Q: The target is 3-hydroxyacyl-CoA dehydrogenase from Herpotrichiellaceae.

Target sequence: MISAGGASGLGLAIVKRFAHEGAHITIADLDVEGGTRVVKDLEAKGLSATFVRCDITDHSSSTGAFEHALRTSPNTSIDVTALIAGVLGEPGSLVDKVLDSQNEKHISPPELRHPALDVNLLGVYNCAYLALWYMKMESNGSARPAQDEKPSKSLIFVSSTVAYTDVGSFADYHASKFGVRGLFRGLRHETPRLNIRTNCLAPYFMRTPMVENALATFSAAGMEPGKGFTFVDTETVVDVAGRFAVDEGLHGRAVAIFPAPEGAVDLKDDEEGLWAGEAFKMMQEKRRALGDMI

Starting minibinder sequence: SDRDMTPRELARYMRKTGDYMALQMLLMGAQFEQIKEDSADDSPDSPLAKMRRFPVNGFRSENGESLREKIERRRRERQ

Folding the sequences together gives this model.
């Protein structure tokens, strides 16, 4: 297994659990100190892990990480890739940046930075490409035969519940996570040609340093988050990821993870157009009829 | 002041300070609370009753195979 973003947060939780199940783990992360510490901790428990520095926005760095995972794997094989790396982007909405009084002296707009798009979307797409390239390889470096009796491999995307709702003011992060959902929905039609299953996690808020800072804002204002607000159970997210990896029958599925008691919910992203109601159902029927004629 | 801010006042404060994570948590929390309220009657027409559950079973496939068992089976098949 290779995990892009495996040194902290959800990626760390997944990596630890897969290692405890007996998987060989490659942690691909920018955080060298954190990643190295995780590997030492796993090895001290007799578990199998390695670390490689990976910038998912850089082709050479990402290629090196997948090659490292392939060489260090017991079978010279990558069976599971989890694309977990993500950022929230820069503070401030796009409109607020335009209205920012601190920029009143500027006669030309400053260059817009978009790290959420670069990392969460373009970096993930780059790593999805590389995952397909290296995961199709057999134990001896040969290309994997199409349609054999061998168990399928698993590619796991991490979107968000914000790819399925409209909360406003976070256009770059929303676009990045809608984009990851878009990549997943497109790729799930093609990856079976490589005997690769593709599934998507869409978690609600997880307990992270960034979310803890946001809670401090509520506390400083004398306000609690809404009555229904609580963190997702990380173990539930990890369990869904585990089912994606192990269950040969799971392909093209998007699963939201809400706080208890709702838990894991199948979003029916495998049911084209039903989400958008009758109009999209009619459009899909028309599109299929046209595709059958071509 | 010792009084709690209204959601609208808090949203304005978060926008001014650039704390969009906190704003997003406020907005999504309110949406999820509405889903719970709309589903409180346990009706088959409620939003929660219409959700397709995805069962989790201790890192196991639908047929009960664990990741550990799958790794061990693949190891034996290579021998």
């Amino acid at each position: 297994m290779i995990s892009a973003g495996g040194a902290s947060g959800l990626g760390l939780a997944i990596v630890k659990r897969f290692a405890h199940e007996g998987a060989h783990i490659t942690i691909a992360d920018l955080d060298v100190e954190g990643g190295t510490r995780v590997v030492k901790d796993l090895e001290a428990k007799g578990l199998s892990a390695t670390f490689v520095r990976c910038d998912i926005t850089d082709h050479s760095s990402s290629t090196g990480a997948f090659e490292h995972a392939l060489r260090t794997s017991p079978n010279t094989s990558i069976d599971v890739t989890a694309l977990i790396a993500g950022v929230l982007g820069e503070p401030g909405s796009l409109v607020d940046k335009v209205l920012d009084s601190q920029n009143e002296k500027h006669i030309s707009p400053p260059e817009l930075r978009h790290p959420a798009l670069d990392v969460n979307l373009l970096g993930v797409y780059n790593c999805a490409y590389l995952a397909l390239w290296y995961m199709k390889m057999e134990s001896n470096g040969s290309a994997r035969p199409a349609q054999d009796e061998k168990p399928s491999k698993s590619l796991i995307f991490v979107s968000s519940t914000v790819a399925y709702t409209d909360v406003g003011s976070f256009a770059d992060y929303h676009a990045s996570k809608f984009g990851v959902r878009g990549l997943f929905r497109g790729l799930r039609h093609e990856t079976p040609r490589l005997n690769i299953r593709t599934n998507c996690l869409a978690p609600y808020f997880m307990r992270t340093p960034m979310v803890e800072n946001a809670l401090a804002t509520f506390s400083a204002a004398g306000m609690e988050p809404g009555k229904g607000f609580t963190f997702v159970d990380t173990e539930t997210v990890v369990d869904v990821a585990g089912r994606f990896a192990v269950d040969e029958g799971l392909h093209g599925r998007a699963v939201a993870i809400f706080p208890a008691p709702e838990g894991a919910v199948d979003l029916k992203d495998d049911e084209e157009g039903l989400w958008a109601g009758e109009a999209f159902k009619m459009m899909q029927e028309k599109r299929r009829a046209l595709g059958d004629m071509i | 002041s010792d009084r709690d801010m209204t959601p609208r006042e808090l949203a304005r404060y978060m926008r001014k300070t650039g704390d969009y994570m906190a704003l997003q948590m406020l907005l999504m929390g309110a949406q999820f609370e509405q889903i719970k309220e709309d589903s409180a009657d346990d009706s088959p027409d409620s939003p929660l009753a219409k959700m397709r559950r995805f069962p989790v079973n201790g890192f196991r496939s639908e047929n009960g195979e664990s990741l550990r068992e799958k790794i061990e089976r693949r190891r034996r098949e290579r021998q």

A: All structures here, and all verdicts on whether binding rises, falls or holds, are computed rather than measured.

Q: What does R60E do in a loop of the binder?

A: Predicted binding is unchanged. The binder cannot be placed reliably on the target with either arginine or glutamate here, so there are no contacts from which to interpret the charge reversal. The starting sequence remains the baseline.

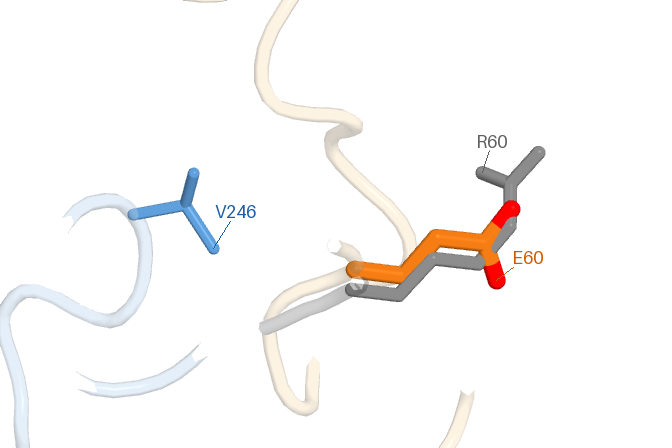
R60E is shown with the old side chain in gray, the new one in orange and target V246 in blue. Only one of the repeated predictions is pictured each time, with dashes for its possible hydrogen bonds; a bond that most other predictions lack is treated as absent in the text.

Q: What about F32W, in the binder's second helix?

A: Predicted binding is improved, and this design becomes the baseline. The binder now takes up a defined position, with W32 resting against target loop residues F258 and E262. The larger ring plausibly covers this patch better, though there is no reliable phenylalanine complex for comparison.

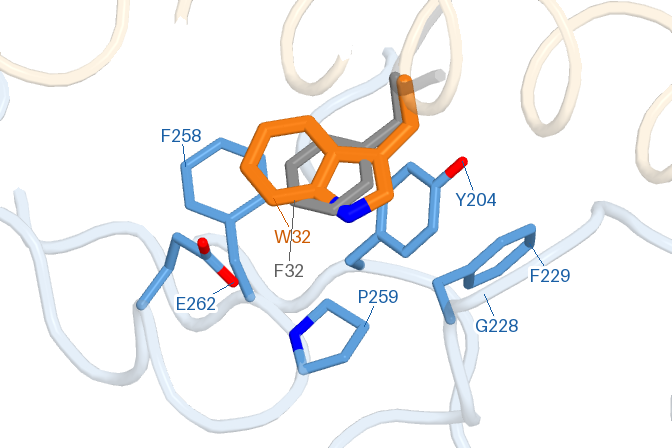
F32W is shown with target Y204, F258, P259 and E262.

Q: How does F59G, in a binder loop, fare?

A: It is predicted to be helpful and is carried forward. The phenylalanine lies against target R17, F18, E21, V238, D239 and G242, whereas glycine only grazes D239, G242, R243 and V246. Elsewhere, binder Q31 gains a hydrogen bond to the backbone of target D166, and binder F54 leaves target F244. Losing so much packing does not explain a gain; perhaps glycine's flexibility lets the loop settle with less strain.

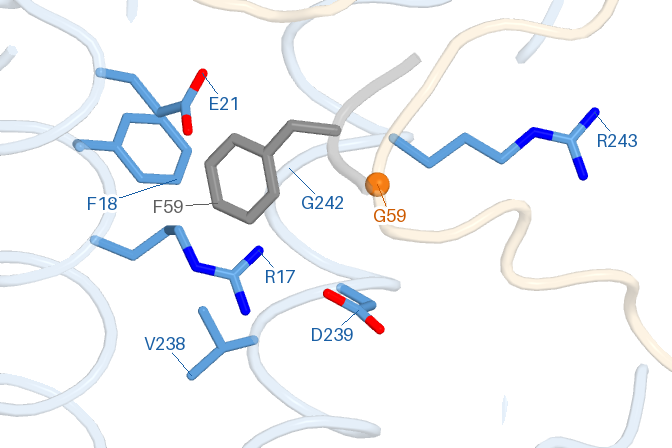
F59G is shown with target R17, F18, E21, D239, G242 and R243.

Q: And E62W, further along that loop?

A: It leaves predicted binding unchanged, so the baseline keeps E62. Tryptophan removes a negative charge close to target D247, but either residue hydrogen-bonds to D247 through its own backbone, which may be why the side chain matters little. Binder E33 also loses contact with target G228.

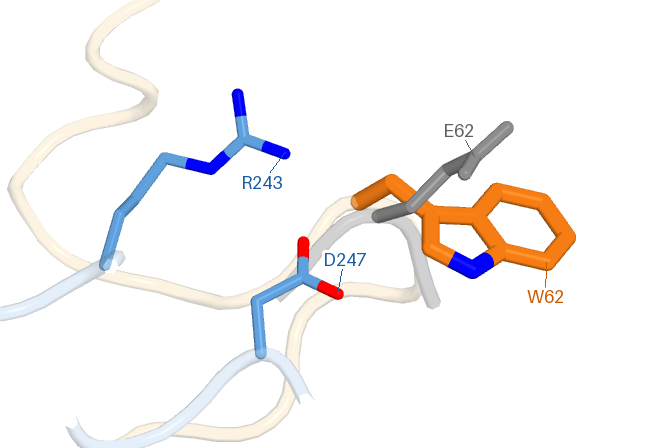
E62W is shown with target R243 and D247.

Q: What happens with E33Y in the second helix?

A: This substitution is predicted to be harmless, without earning a place in the baseline. Glutamate sits against target G228, while tyrosine finds no lasting partner. Binder L23 gains contact with target F170 as binder L10 loses target M223, possibly an even trade.

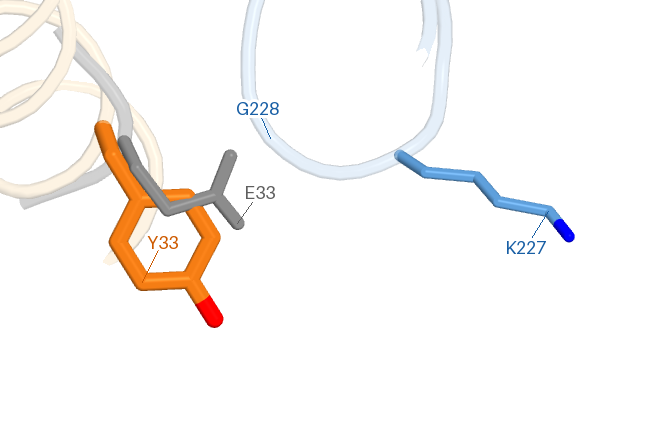
E33Y is shown with target K227 and G228.

Q: Suppose M25V and M28Q in the second helix come with G58K in a loop and R74K in the third helix?

A: Predicted binding is reduced, and the baseline stands. Binder M25 reaches target F205, V211, A214, F218, F229 and F231; the shorter valine meets only F205, L215 and F229. Binder Q28 preserves most of the methionine's contacts but loses target V162. Position 58 stays at the fringe either way, and K74 swaps the arginine's contacts with target D79 and P151 for a salt bridge to E248. Poorer filling of a hydrophobic surface is a likely cause, but no substitution is isolated.

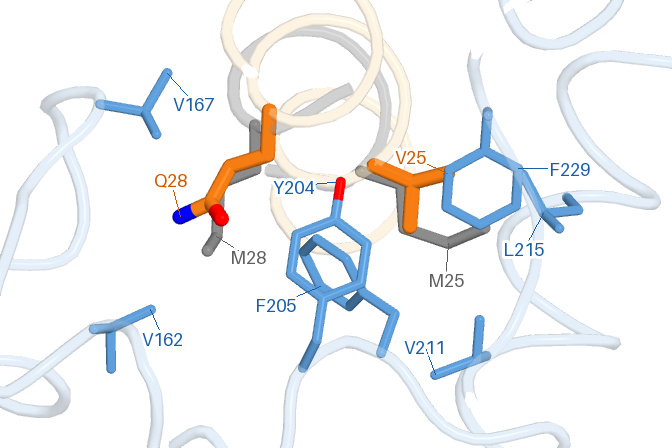
M28Q and M25V are shown with target V162, V167, Y204, F205, V211, L215 and F229.

Q: What does Q24L do in the second helix?

A: It improves predicted binding and joins the baseline. Glutamine contacts only target F170, while leucine also reaches Y173 and F205. A nonpolar side chain probably suits this aromatic cluster better than an amide, which is costly to bury without hydrogen-bond partners. Neighbours shift too: binder L23, M25 and M28 gain contacts, while D19, A22 and E33 lose some.

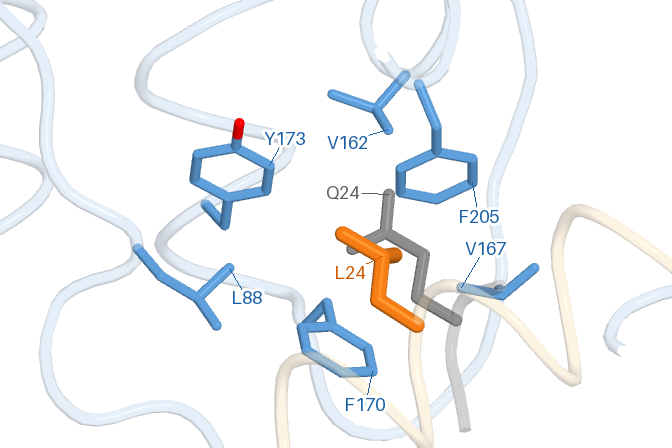
Q24L is shown with target F170, Y173 and F205.

Q: How about I71M in the third helix?

A: Predicted binding is unchanged, and I71 stays. Both side chains lie against target G22 and A23, suggesting that this spot accepts either a branched or a flexible hydrophobic residue. The contacts gained and lost elsewhere have no evident net effect.

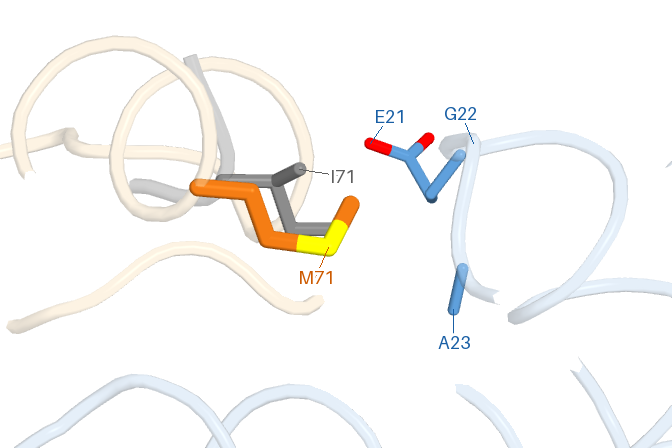
I71M is shown with target E21, G22 and A23.

Q: What comes of M21S in the second helix with the loop substitutions V56I, E65Y and S66R?

A: The combination is predicted to be very harmful and is dropped. The binder no longer has a dependable placement. In the baseline, its M21 nestles among target L88, F205, M210, V211 and A214, its V56 meets target D239 and V240, and its E65 and S66 only skim the surface. Small, polar serine would probably leave the methionine's pocket unfilled, although the other substitutions may share the blame.

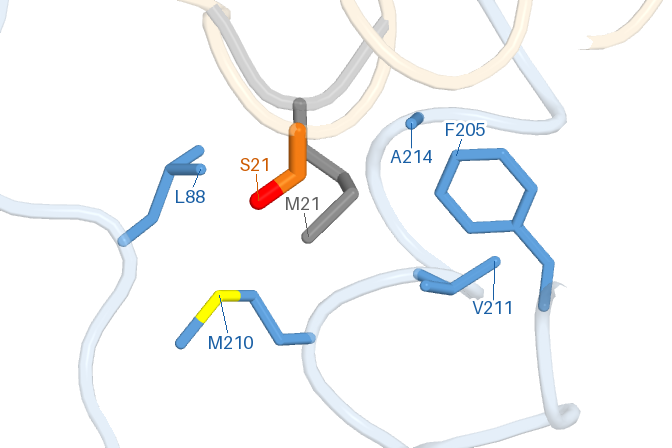
M21S is shown with target L88, F205, M210, V211 and A214.

Q: And M21E, M25L, G29F and E33R, all in the second helix?

A: Together they reduce predicted binding, so none is kept. Binder E21 retains only target L88 and M210 and brings a charge into nonpolar surroundings. L25 gives up target L215, P225 and F229 while adding A214, and R33 loses the glutamate's hold on target G226 and K227. Binder F29 adds packing along target G228 to F231, and new salt bridges form elsewhere. These gains apparently fail to cover the losses, though the individual effects cannot be separated.

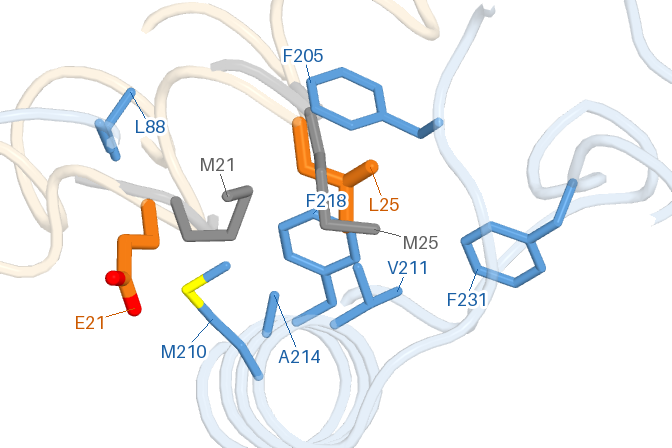
M25L and M21E are shown with target L88, F205, M210, V211, A214 and F218.

Q: What is the effect of R15Y in the first helix?

A: It is predicted to be harmless, and the baseline retains R15. Arginine hydrogen-bonds to target S169; tyrosine lies against G92, D96 and S169 and hydrogen-bonds to D96 and the S93 backbone. Losses elsewhere may offset this, including the bond from binder M28's backbone to target Y204.

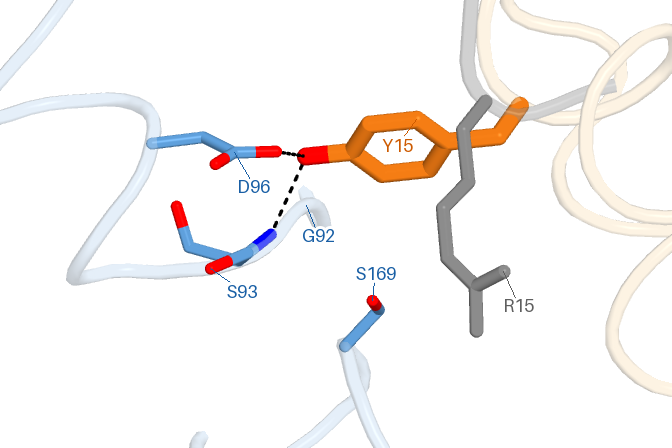
R15Y is shown with target G92, S93, D96 and S169.

Q: And L10F in the same helix?

A: Predicted binding is unchanged, so L10 remains. Phenylalanine keeps the leucine's contacts with target F218, A221 and M223 and adds T217, but binder M14 loses target F218. The extra bulk seems merely to redistribute the packing.

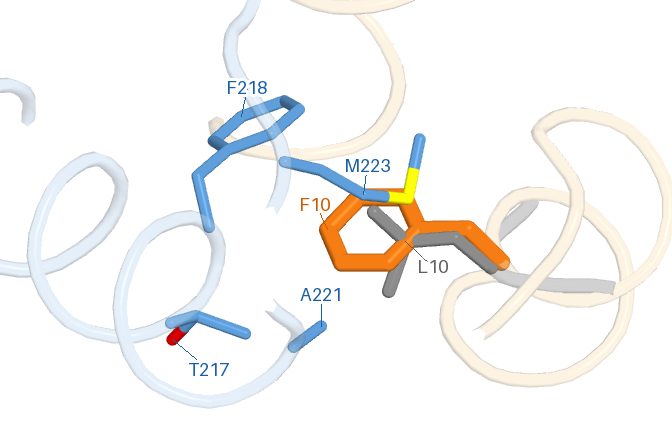
L10F is shown with target T217, F218, A221 and M223.

Q: How does a design fare with L23F in the second helix and R52S, R53P and N57V in the following loop?

A: Predicted binding is sharply reduced, and the baseline is retained. Binder S52 keeps the backbone pairing with target D266 but loses the arginine's salt bridge to it and its packing against D266 and K268. V57 loses the asparagine's contact with target R243. Position 53 makes only glancing contact either way, though proline could constrain the loop, and F23 adds target S169 to F170. A weakened loop is a reasonable inference, but no single culprit is established.

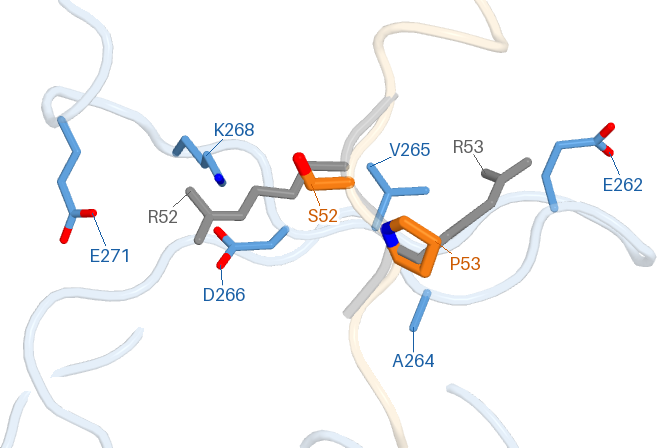
R52S and R53P are shown with target E262, A264, D266 and K268.

Q: What about E33D in the second helix?

A: It makes no appreciable difference to predicted binding and is not adopted. The shorter acid still meets target G226 and K227 and hydrogen-bonds to the K227 backbone, while binder W32 loses target Y204. Since tyrosine is also tolerated, position 33 probably contributes little.

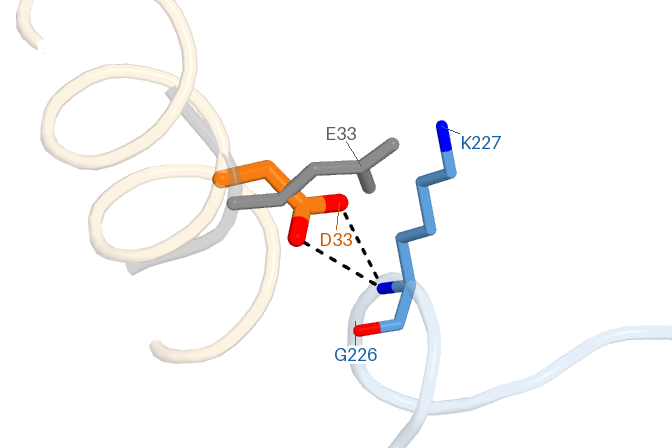
E33D is shown with target G226 and K227.

Q: What happens with D2L near the N-terminus, M14L in the first helix, Y20R in the second and M51L in a loop?

A: Predicted binding is improved, and all four enter the baseline. Binder Y20 rests on target P91, G92 and F170. Arginine keeps P91 and F170, hydrogen-bonds to the backbones of L88, E90 and S169, and forms a salt bridge with D172, a natural fit for a long, positively charged donor.

Binder L2 reaches target A220 and A221, where aspartate has no stable contact. L14 largely withdraws from target T217 and F218, and L51 trades target F258 for E262. Binder R15 also gains a salt bridge to target D96. The R20 network is an attractive explanation, but the credit belongs to the set.

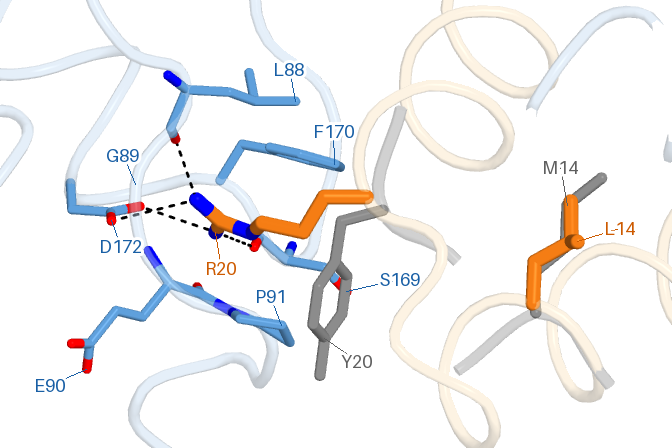
Y20R and M14L are shown with target L88, E90, P91, S169, F170 and D172.

Q: And M21V in the second helix with the loop substitutions P55W, G59N and S66H?

A: This design is predicted to be very harmful and is set aside. Binder V21 falls short of target F205 and A214, which methionine reaches. Binder P55 and G59 both hydrogen-bond through their backbones to target R243; their replacements lose those bonds and lie near target A264 instead. Position 66 remains peripheral. An underfilled pocket and a displaced loop could both contribute.

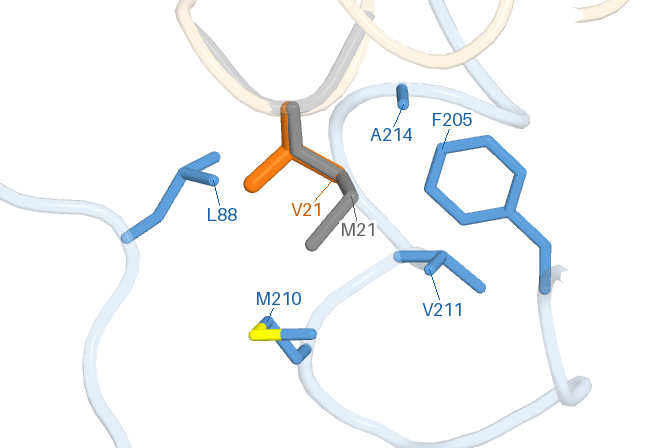
M21V is shown with target L88, F205, M210, V211 and A214.

Q: Which design is best overall?

A: It carries F32W, F59G and Q24L together with D2L, M14L, Y20R and M51L. Its predicted binding is greatly improved over the start, and its interface is modelled with confidence.

Final sequence: SLRDMTPRELARYLRKTGDRMALLMLLMGAQWEQIKEDSADDSPDSPLAKLRRFPVNGGRSENGESLREKIERRRRERQ

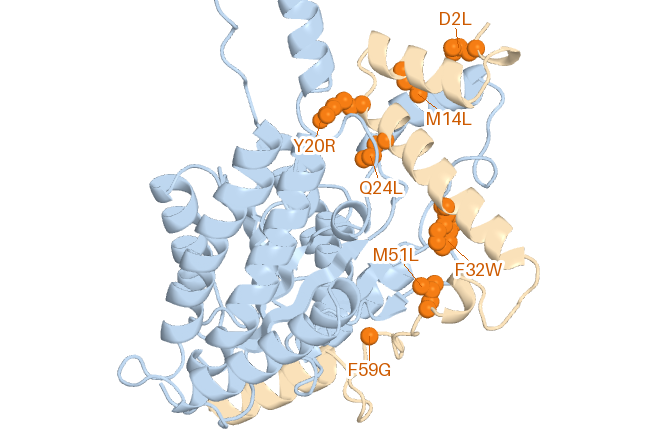
The final complex shows the target in pale blue and the binder in pale orange, with side chains that differ from the start as orange spheres.

Q: What does this target want from a binder?

A: The predictions favor a hydrophobic face on the second helix: M21, L24, M25 and M28 around target F205, with W32 against F258. Leucine at 24 and tryptophan at 32 are supported by single substitutions. The case for long, flexible methionines rests on combined changes, as does that for R20 beside target D172.

They also favor a binder loop that holds on through its backbone, with R52 and F54 pairing with target D266 and A264, and P55 and G59 bonding to target R243. Glycine outperforms phenylalanine at 59. In the third helix, basic K70, R74 and R78 are modelled in salt bridges with target E248 or D79.

Binder positions 10, 15, 33, 62 and 71 tolerate the single substitutions tried, without gain. The predictions disfavor combinations that put shorter or more polar residues in place of the central methionines, or that disturb the loop's anchors. Extra contacts alone are no guarantee of better predicted binding.